Redesigning a minibinder against a Natronolimnobius DUF7344 protein

A tyrosine projects from a helix near the N terminus of the target, a DUF7344 domain-containing protein from Natronolimnobius, on a largely helical surface bordered by charged side chains. The starting binder was a 65-residue helical miniprotein. All structures and outcomes here were computed, so they are plausible predictions that no experiment has checked.

Target sequence: MHPETIDRTYKLLSNACRRQLLYLLLESEQWTVDTLARRLTAWEQETPAPAVTESETKQVKATLVHTHLPRLADHGAIEYDADREAVAPGSRFDEVCSFVDRARAVELGGSTSTQASSGELTS

Starting binder: PSKYSKEELKEIADMPFSFGGEIGAELASIAIRIIDDEDDDMTDDDILNLIYLHYSIILYEILNQ

The predicted pose of the binder on its target:
């Protein structure tokens, strides 16, 4: 493994929105662009996802489609199917997994991966 | 617009070296290479966000021994 590969991984992690997207991929391996945009908008605004309006998600979705998803897919961290508007882990997702998992542990502190995947946090 | 020169960004990236041990030195080295190798359109905010992530990793390691 070359140092350039490590550096490229950290470049992906340099943006908070891209980090949060990758954290969501640790929770689930199947996402639509619309659900990602809603979850990322909710995260950015510190608002529950049901309270996020479609108007609010449009700007985040535009940034995802034009900037973040292409960059993540070009690296191989994700697979992005524009026709299906589907996002999943890519062929090189394993290269980022350990870095992403560590970053999540330190950034979120109190949030565990199991609670977000179950969706029972509210009950 | 850019708030920091490359030299200022490198100084910020290198600060954990003295207290972060081997992890601090490694993360500082990675950040400095990224600052010098800016073929990607990384903004100052992108670089600072990365450095803050490195600080958080080092603090987590120190606190958890």
């Amino acid at each position: 493994m070359h140092p350039e590969t490590i550096d490229r991984t950290y470049k992906l992690l340099s943006n908070a929105c891209r980090r949060q997207l990758l954290y969501l991929l640790l929770e689930s391996e199947q996402w639509t662009v619309d659900t990602l945009a809603r979850r990322l908008t909710a995260w950015e605004q510190e608002t529950p996802a049901p309270a996020v309006t479609e108007s609010e998600t449009k700007q985040v979705k535009a940034t995802l489609v034009h900037t973040h998803l292409p960059r993540l897919a070009d690296h191989g961290a994700i697979e992005y199917d524009a026709d299906r508007e589907a996002v999943a882990p890519g062929s090189r997702f394993d290269e980022v997994c350990s870095f992403v998992d560590r970053a999540r542990a330190v950034e979120l502190g109190g949030s565990t991966s199991t609670q977000a995947s179950s969706g029972e946090l509210t009950s | 617009p850019s708030k920091y020169s490359k030299e200022e960004l490198k100084e910020i990236a290198d600060m954990p070296f003295s207290f972060g041990g081997e992890i601090g030195a490694e993360l500082a080295s990675i950040a400095i290479r990224i600052i010098d190798d800016e073929d990607d359109d990384m903004t100052d905010d992108d670089i600072l966000n990365l450095i803050y992530l490195h600080y958080s990793i080092i603090l987590y390691e120190i606190l958890n021994q």

In the starting model, the binder's Leu27, Ile30 and Ile34 from helix 2, and Leu50 and His54 from helix 3, surrounded that tyrosine, the target's Tyr10. Helix 3 also lay along the target's Arg102, Ala103, Val106 and Glu107, while salt bridges reached its Asp7, Lys11, Arg71 and Arg102. Every replacement below was made in the binder, and each variant was compared with the baseline, the best design up to that point.

1. S56R was inferior to the starting design by the score. Ser56, on binder helix 3, had rested against the target's Val106, and with arginine there the complex could not be placed with confidence. The bulky guanidinium group may have been hard to accommodate, but there were no reliable new contacts to confirm this.

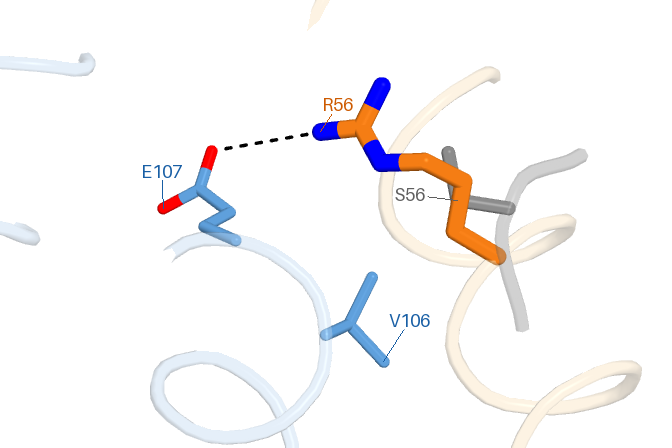
S56R beside the target's Val106 and Glu107, with the old side chain in gray, the new one in orange and target residues in blue. Dashes in these pictures mark polar contacts in a single prediction; a bond that most other predictions lack is treated as absent in the text.

2. I30F also proved inferior by the score. Ile30, on binder helix 2, had fitted against the target's Ile6 and Tyr10, and the variant had no dependable binding mode. Phenylalanine is just as nonpolar, which suggests that the size or flat shape of its ring was the difficulty.

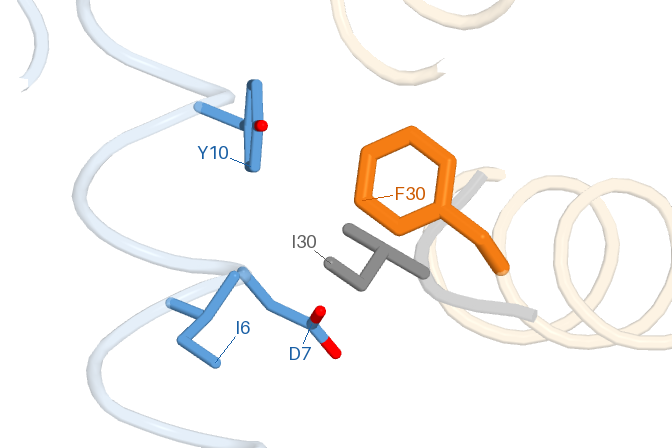
I30F with the target's Ile6, Asp7 and Tyr10.

3. S56K was superior by the score and became the baseline. Lysine kept the contact with the target's Val106, lay along Glu107 and formed a salt bridge with it. That apparently outweighed the nearby positive charge of the target's Arg19 and the loss of contact between binder Ile34 and Tyr10. Since arginine had fared poorly here, charge alone was not the explanation; lysine's slimmer tip probably mattered too.

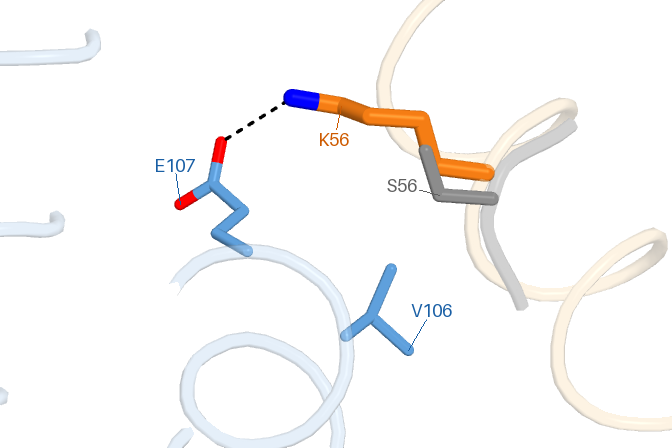
S56K with the target's Val106 and Glu107.

4. With F19A, the design was far inferior by the score. Phe19 sat in a binder loop with no lasting hold on the target, yet the variant's placement became uncertain. The contacts did not explain this, although removing a large ring could have loosened the binder's own fold.

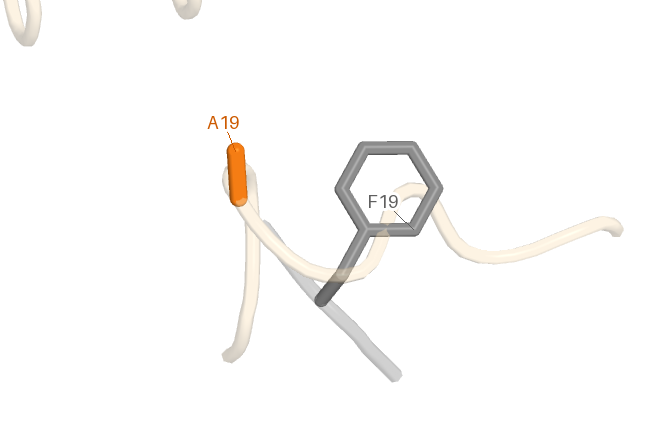
F19A, with the variant laid onto the baseline's pose and no target residue near enough to draw.

5. The combination of I34L, L50I, K56R and E61D was markedly inferior by the score and gave no reliable complex. Binder Ile34 had lain against the target's Asp7 and Lys11, Leu50 against Tyr10 and Ser14, and Lys56 against Val106 and Glu107, while Glu61 had grazed Arg102. Each replacement kept the chemical class but altered branching, bulk or reach. Their effects could not be separated, though arginine at 56 had already been unfavorable alone.

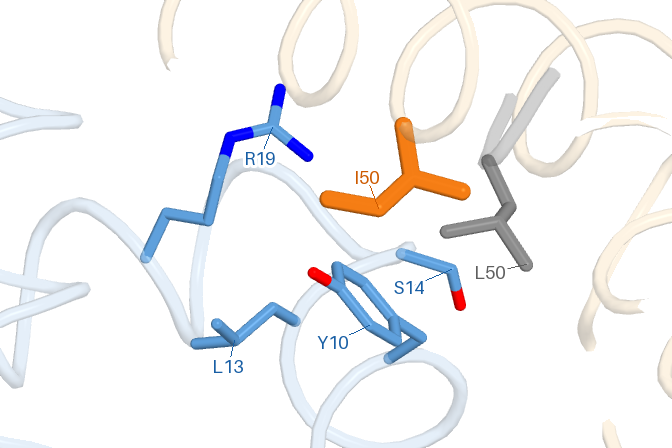
L50I with the target's Tyr10, Leu13, Ser14 and Arg19.

6. E38K was inferior by the score, and by a wide margin. Glu38, in the binder's acidic loop after helix 2, had no persistent target partner, and the variant could not be positioned reliably. Reversing its charge may have weakened a general attraction to the target's Lys11 and Arg71, which neighboring loop residues approached.

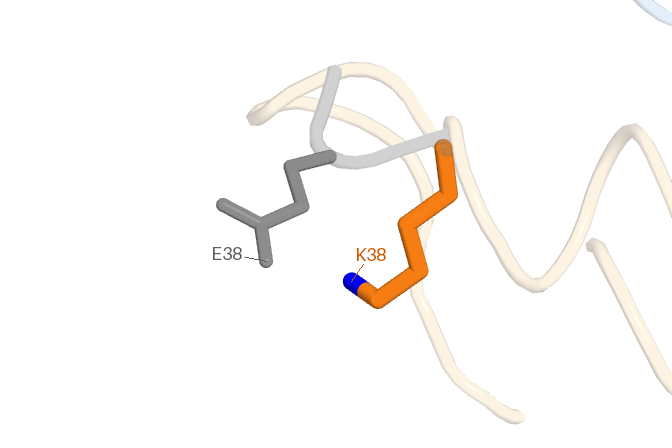
E38K, with the variant laid onto the baseline's pose and no target residue within drawing range.

7. Together, M42F and H54Y were far inferior by the score. Met42, in the same binder loop, had nestled against the target's Lys11 and Ser14, and His54 had met Tyr10. No trustworthy arrangement emerged for the variant. Either larger ring might have crowded the interface.

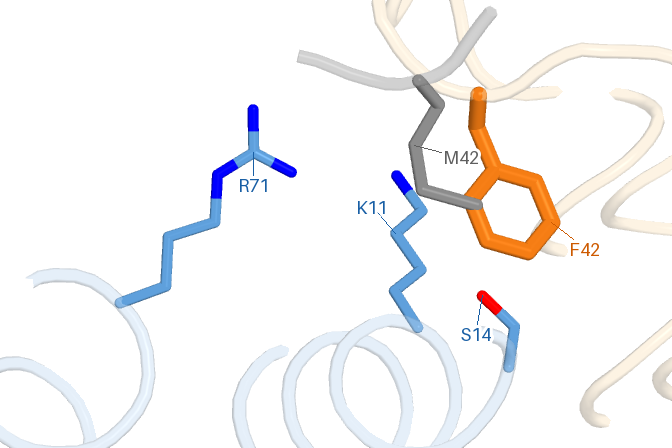
M42F with the target's Lys11, Ser14 and Arg71.

8. A variant carrying I23V, D41F, L50M and I57Y came out much inferior by the score, again without a dependable complex. Binder Ile23 had only brushed the target's Arg102, and Asp41 had no regular partner, but Leu50 had covered Tyr10 and Ser14, and Ile57 had leaned on Arg102. Reshaping those two packed side chains, or removing a loop charge, could each have contributed.

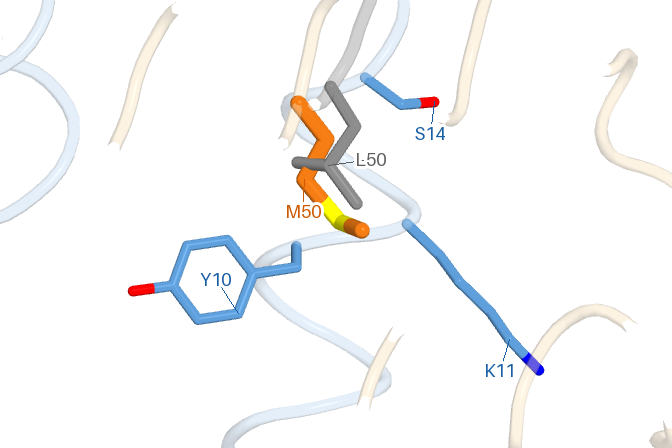
L50M with the target's Tyr10, Lys11 and Ser14.

9. P16L paired with E38K was far inferior by the score. Neither binder position, in helix 1 and the acidic loop respectively, held the target before or after. This time contacts could be read: binder Ile34 regained Tyr10, Asp37 made a backbone hydrogen bond to the target's Lys11, and Asp39 paired with Arg71. Binder Lys56 moved away from Arg19 but lost both its packing and its salt bridge with Glu107. E38K, already costly alone, was the likelier cause.

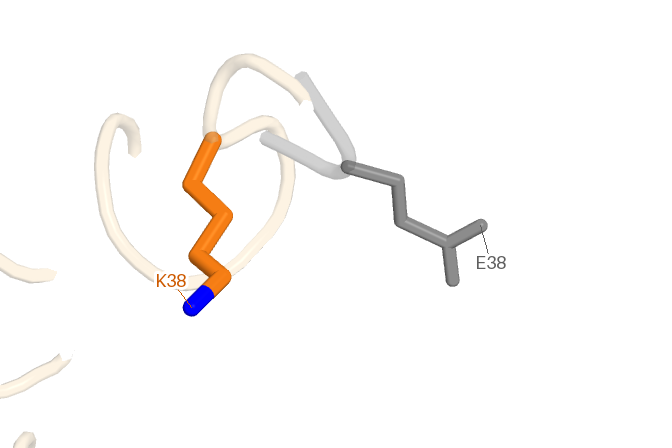
E38K, with the old binder laid onto the new pose and no target residue close enough to show.

10. F19A with A28G was likewise strongly inferior by the score. Neither the loop position nor residue 28 on binder helix 2 engaged the target in either design, and the only contact change was a new salt bridge from binder Asp41 to the target's Arg71. That did not account for the decline, but the result agreed with F19A alone and pointed to a structural role for Phe19.

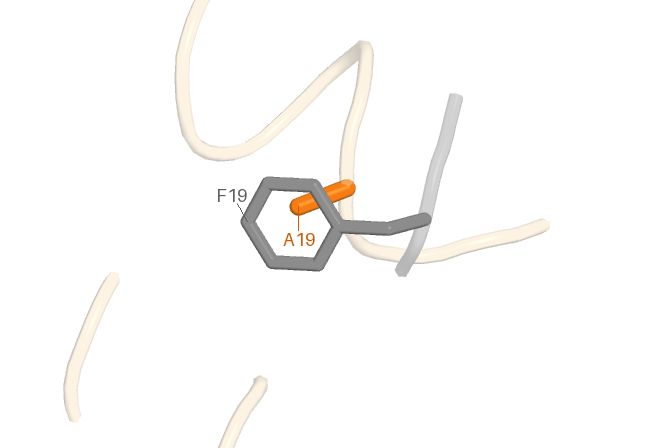
F19A, with no target residue nearby to draw.

11. By the score, L53D was far inferior. Leu53, on binder helix 3, had packed against the target's Arg19, Ala103 and Glu107, and the aspartate variant had no confident placement. Although an arginine was available as a partner, aspartate would have given up nonpolar contact and brought a negative charge near Glu107. The spot seemed to need leucine's hydrocarbon bulk.

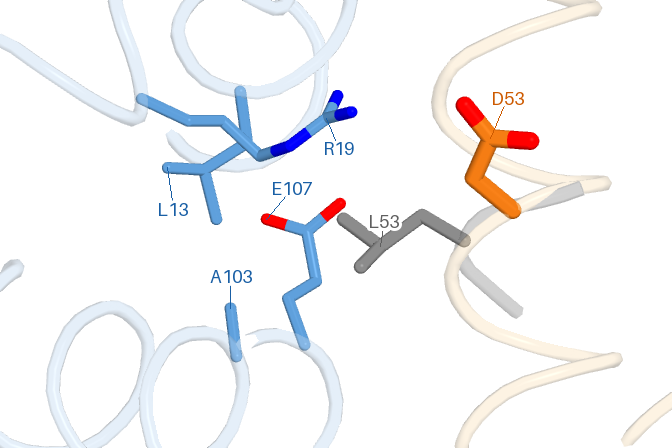
L53D, with the variant laid onto the baseline's pose, beside the target's Leu13, Arg19, Ala103 and Glu107.

12. E61D left the design greatly inferior by the score, with its binding mode unresolved. Glu61, near the end of binder helix 3, had formed a salt bridge with the target's Arg102 at the start but only grazed it in the baseline. So light a contact hardly explained so large an effect. Aspartate's shorter reach and lower helix propensity were both possible reasons.

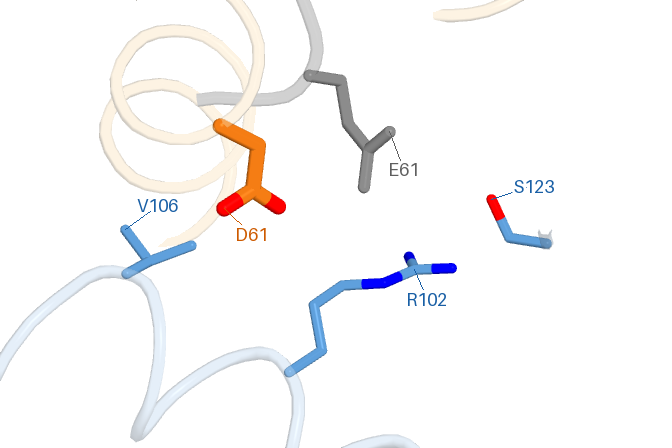
E61D, with the variant laid onto the baseline's pose, beside the target's Arg102 and Val106.

13. The set R33A, M42Q, L53V and I57P was far inferior by the score and yielded no credible complex. It removed binder Arg33's salt bridge to the target's Asp7, put a polar group where Met42 had met Lys11 and Ser14, and shortened the side chain facing Arg19, Ala103 and Glu107. Proline, replacing the isoleucine against Arg102, was also likely to distort helix 3. No one replacement could be singled out.

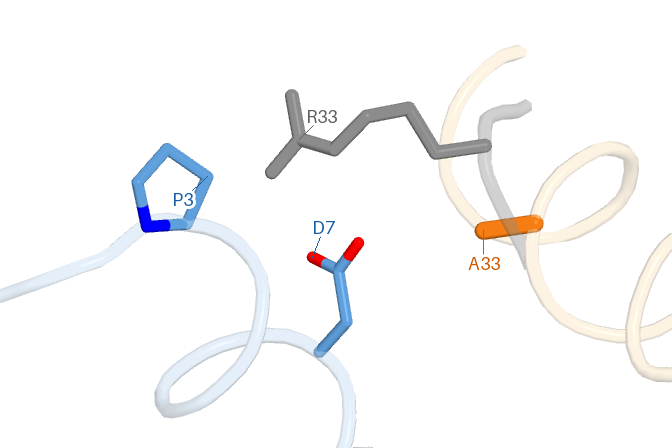
R33A, with the variant laid onto the baseline's pose, beside the target's Pro3 and Asp7.

14. L53E plus Y60M was substantially inferior by the score, and its docking was uncertain. Binder Tyr60 had lain on the target's Val106, and Leu53 among Arg19, Ala103 and Glu107. The result fitted the idea that an acid is unwelcome at 53, even a longer one, but losing the ring at 60 may have contributed.

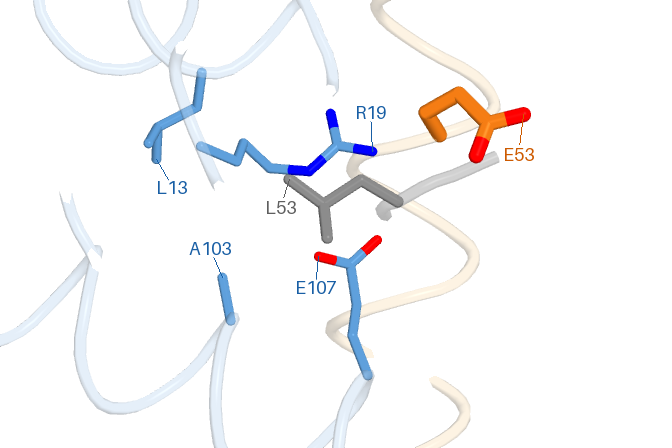
L53E, with the variant laid onto the baseline's pose, beside the target's Leu13, Arg19, Ala103 and Glu107.

15. Combining D14N, P16L, A28G and H54L gave a variant far superior by the score, and all four were carried forward. Binder positions 14, 16 and 28 stayed clear of the target. Leu54 packed against the target's Tyr10 as histidine had, while binder Lys56 lost its packing on Glu107 but kept the salt bridge. Leucine plausibly completed a more nonpolar enclosure around the tyrosine. It was not tested alone, however, and the other three could have acted through the binder's fold. The presence of P16L and A28G here supported the view that their earlier partners had done the damage.

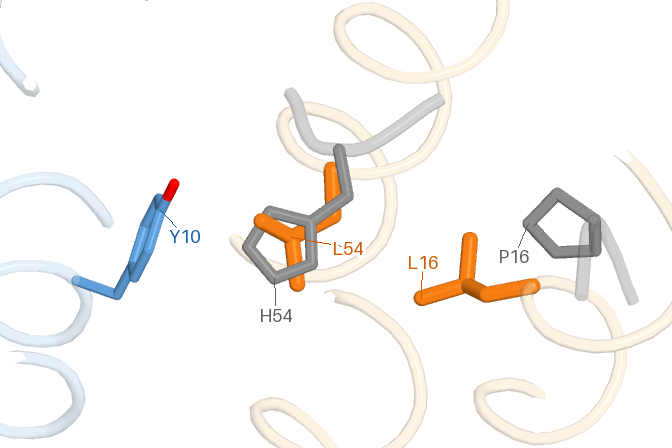
H54L and P16L, with the target's Tyr10.

16. L50M with L53D was far inferior to this new baseline by the score. Binder Leu50 had contacted the target's Tyr10 and Ser14, and Leu53 its Arg19 and Ala103; the variant could not be modelled confidently on the target. Given its earlier effect, aspartate at 53 was probably sufficient, so little could be concluded about methionine at 50.

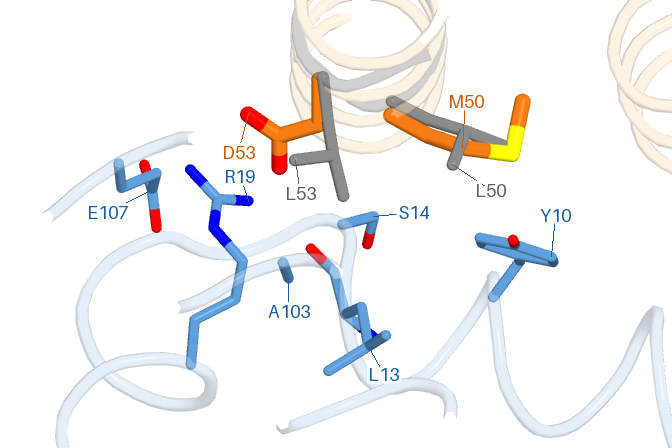
L53D and L50M, with the variant laid onto the baseline's pose, beside the target's Tyr10, Ser14, Arg19 and Ala103.

17. L27Q, I30V, D37S and M42A together were decidedly inferior by the score. Binder residue 27 exchanged a faint contact with the target's Tyr10 for one with Arg102, and Val30 kept Tyr10 but lost Ile6. Ser37 only skimmed Lys11, where aspartate had made a salt bridge, and Ala42 left Lys11 and scarcely reached Ser14. Binder Ile57 gained Ala103, but Lys56 lost its salt bridge with Glu107. The smaller or more polar side chains appeared collectively to have thinned the interface.

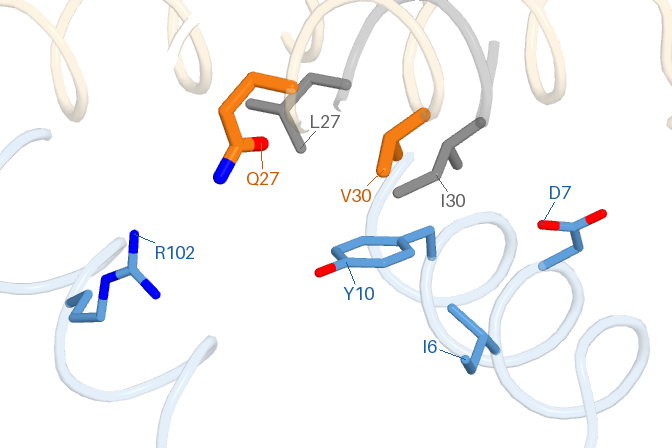
I30V and L27Q with the target's Ile6, Asp7, Tyr10 and Arg102.

18. I23V with D46Y was superior by the score, and both were kept. Binder Val23 brushed the target's Arg102 just as isoleucine had. Asp46, early in helix 3, had hardly reached the target's Ser14, whereas tyrosine lay across Ser14 and Asn15 and hydrogen-bonded to Arg71. Binder Glu26 also gained a salt bridge with Arg102, Leu27 packed on that arginine, and Asn49 met Ser14. The tyrosine's broad ring and polar tip offered the most direct explanation, though I23V may have helped helix 2 settle.

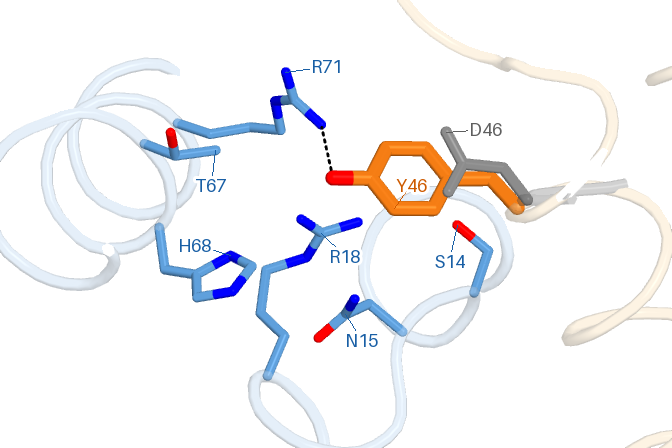
D46Y with the target's Ser14, Asn15 and Arg71.

This last variant was the best overall. It carried D14N, P16L, I23V, A28G, D46Y, H54L and S56K, was far superior to the starting design by the score, and had a confidently predicted interface.

Final binder: PSKYSKEELKEIANMLFSFGGEVGAELGSIAIRIIDDEDDDMTDDYILNLIYLLYKIILYEILNQ

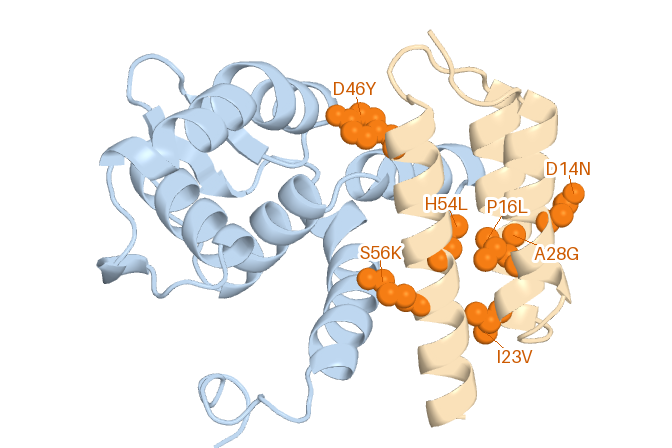
The final complex, with the target in pale blue, the binder in pale orange and side chains that differ from the start as orange spheres.

For this target, the predictions favored an aliphatic enclosure around its Tyr10, built from binder Ile30, Leu50 and Leu54, with Ile34 and Met42 against its Lys11. Along helix 3 they favored leucine at 53 facing the target's Arg19 and Ala103, with Ile57 and Tyr60 covering its Val106. Tyrosine at 46 extended the modelled interface toward the target's Asn15 and Arg71. At the rim, the preferred design matched charges: binder Arg33 to Asp7, Asp37 and Asp39 to Lys11, Glu26 and Glu61 to Arg102, and Lys56 to Glu107. Several of these positions were changed only in groups or never, so their individual requirements remained less certain.

The predictions argued against phenylalanine at 30, an acid at 53, arginine at 56, aspartate at 61 and trimming several packed side chains at once. They also favored keeping Phe19 and Glu38, whose replacement was costly even though neither held the target directly.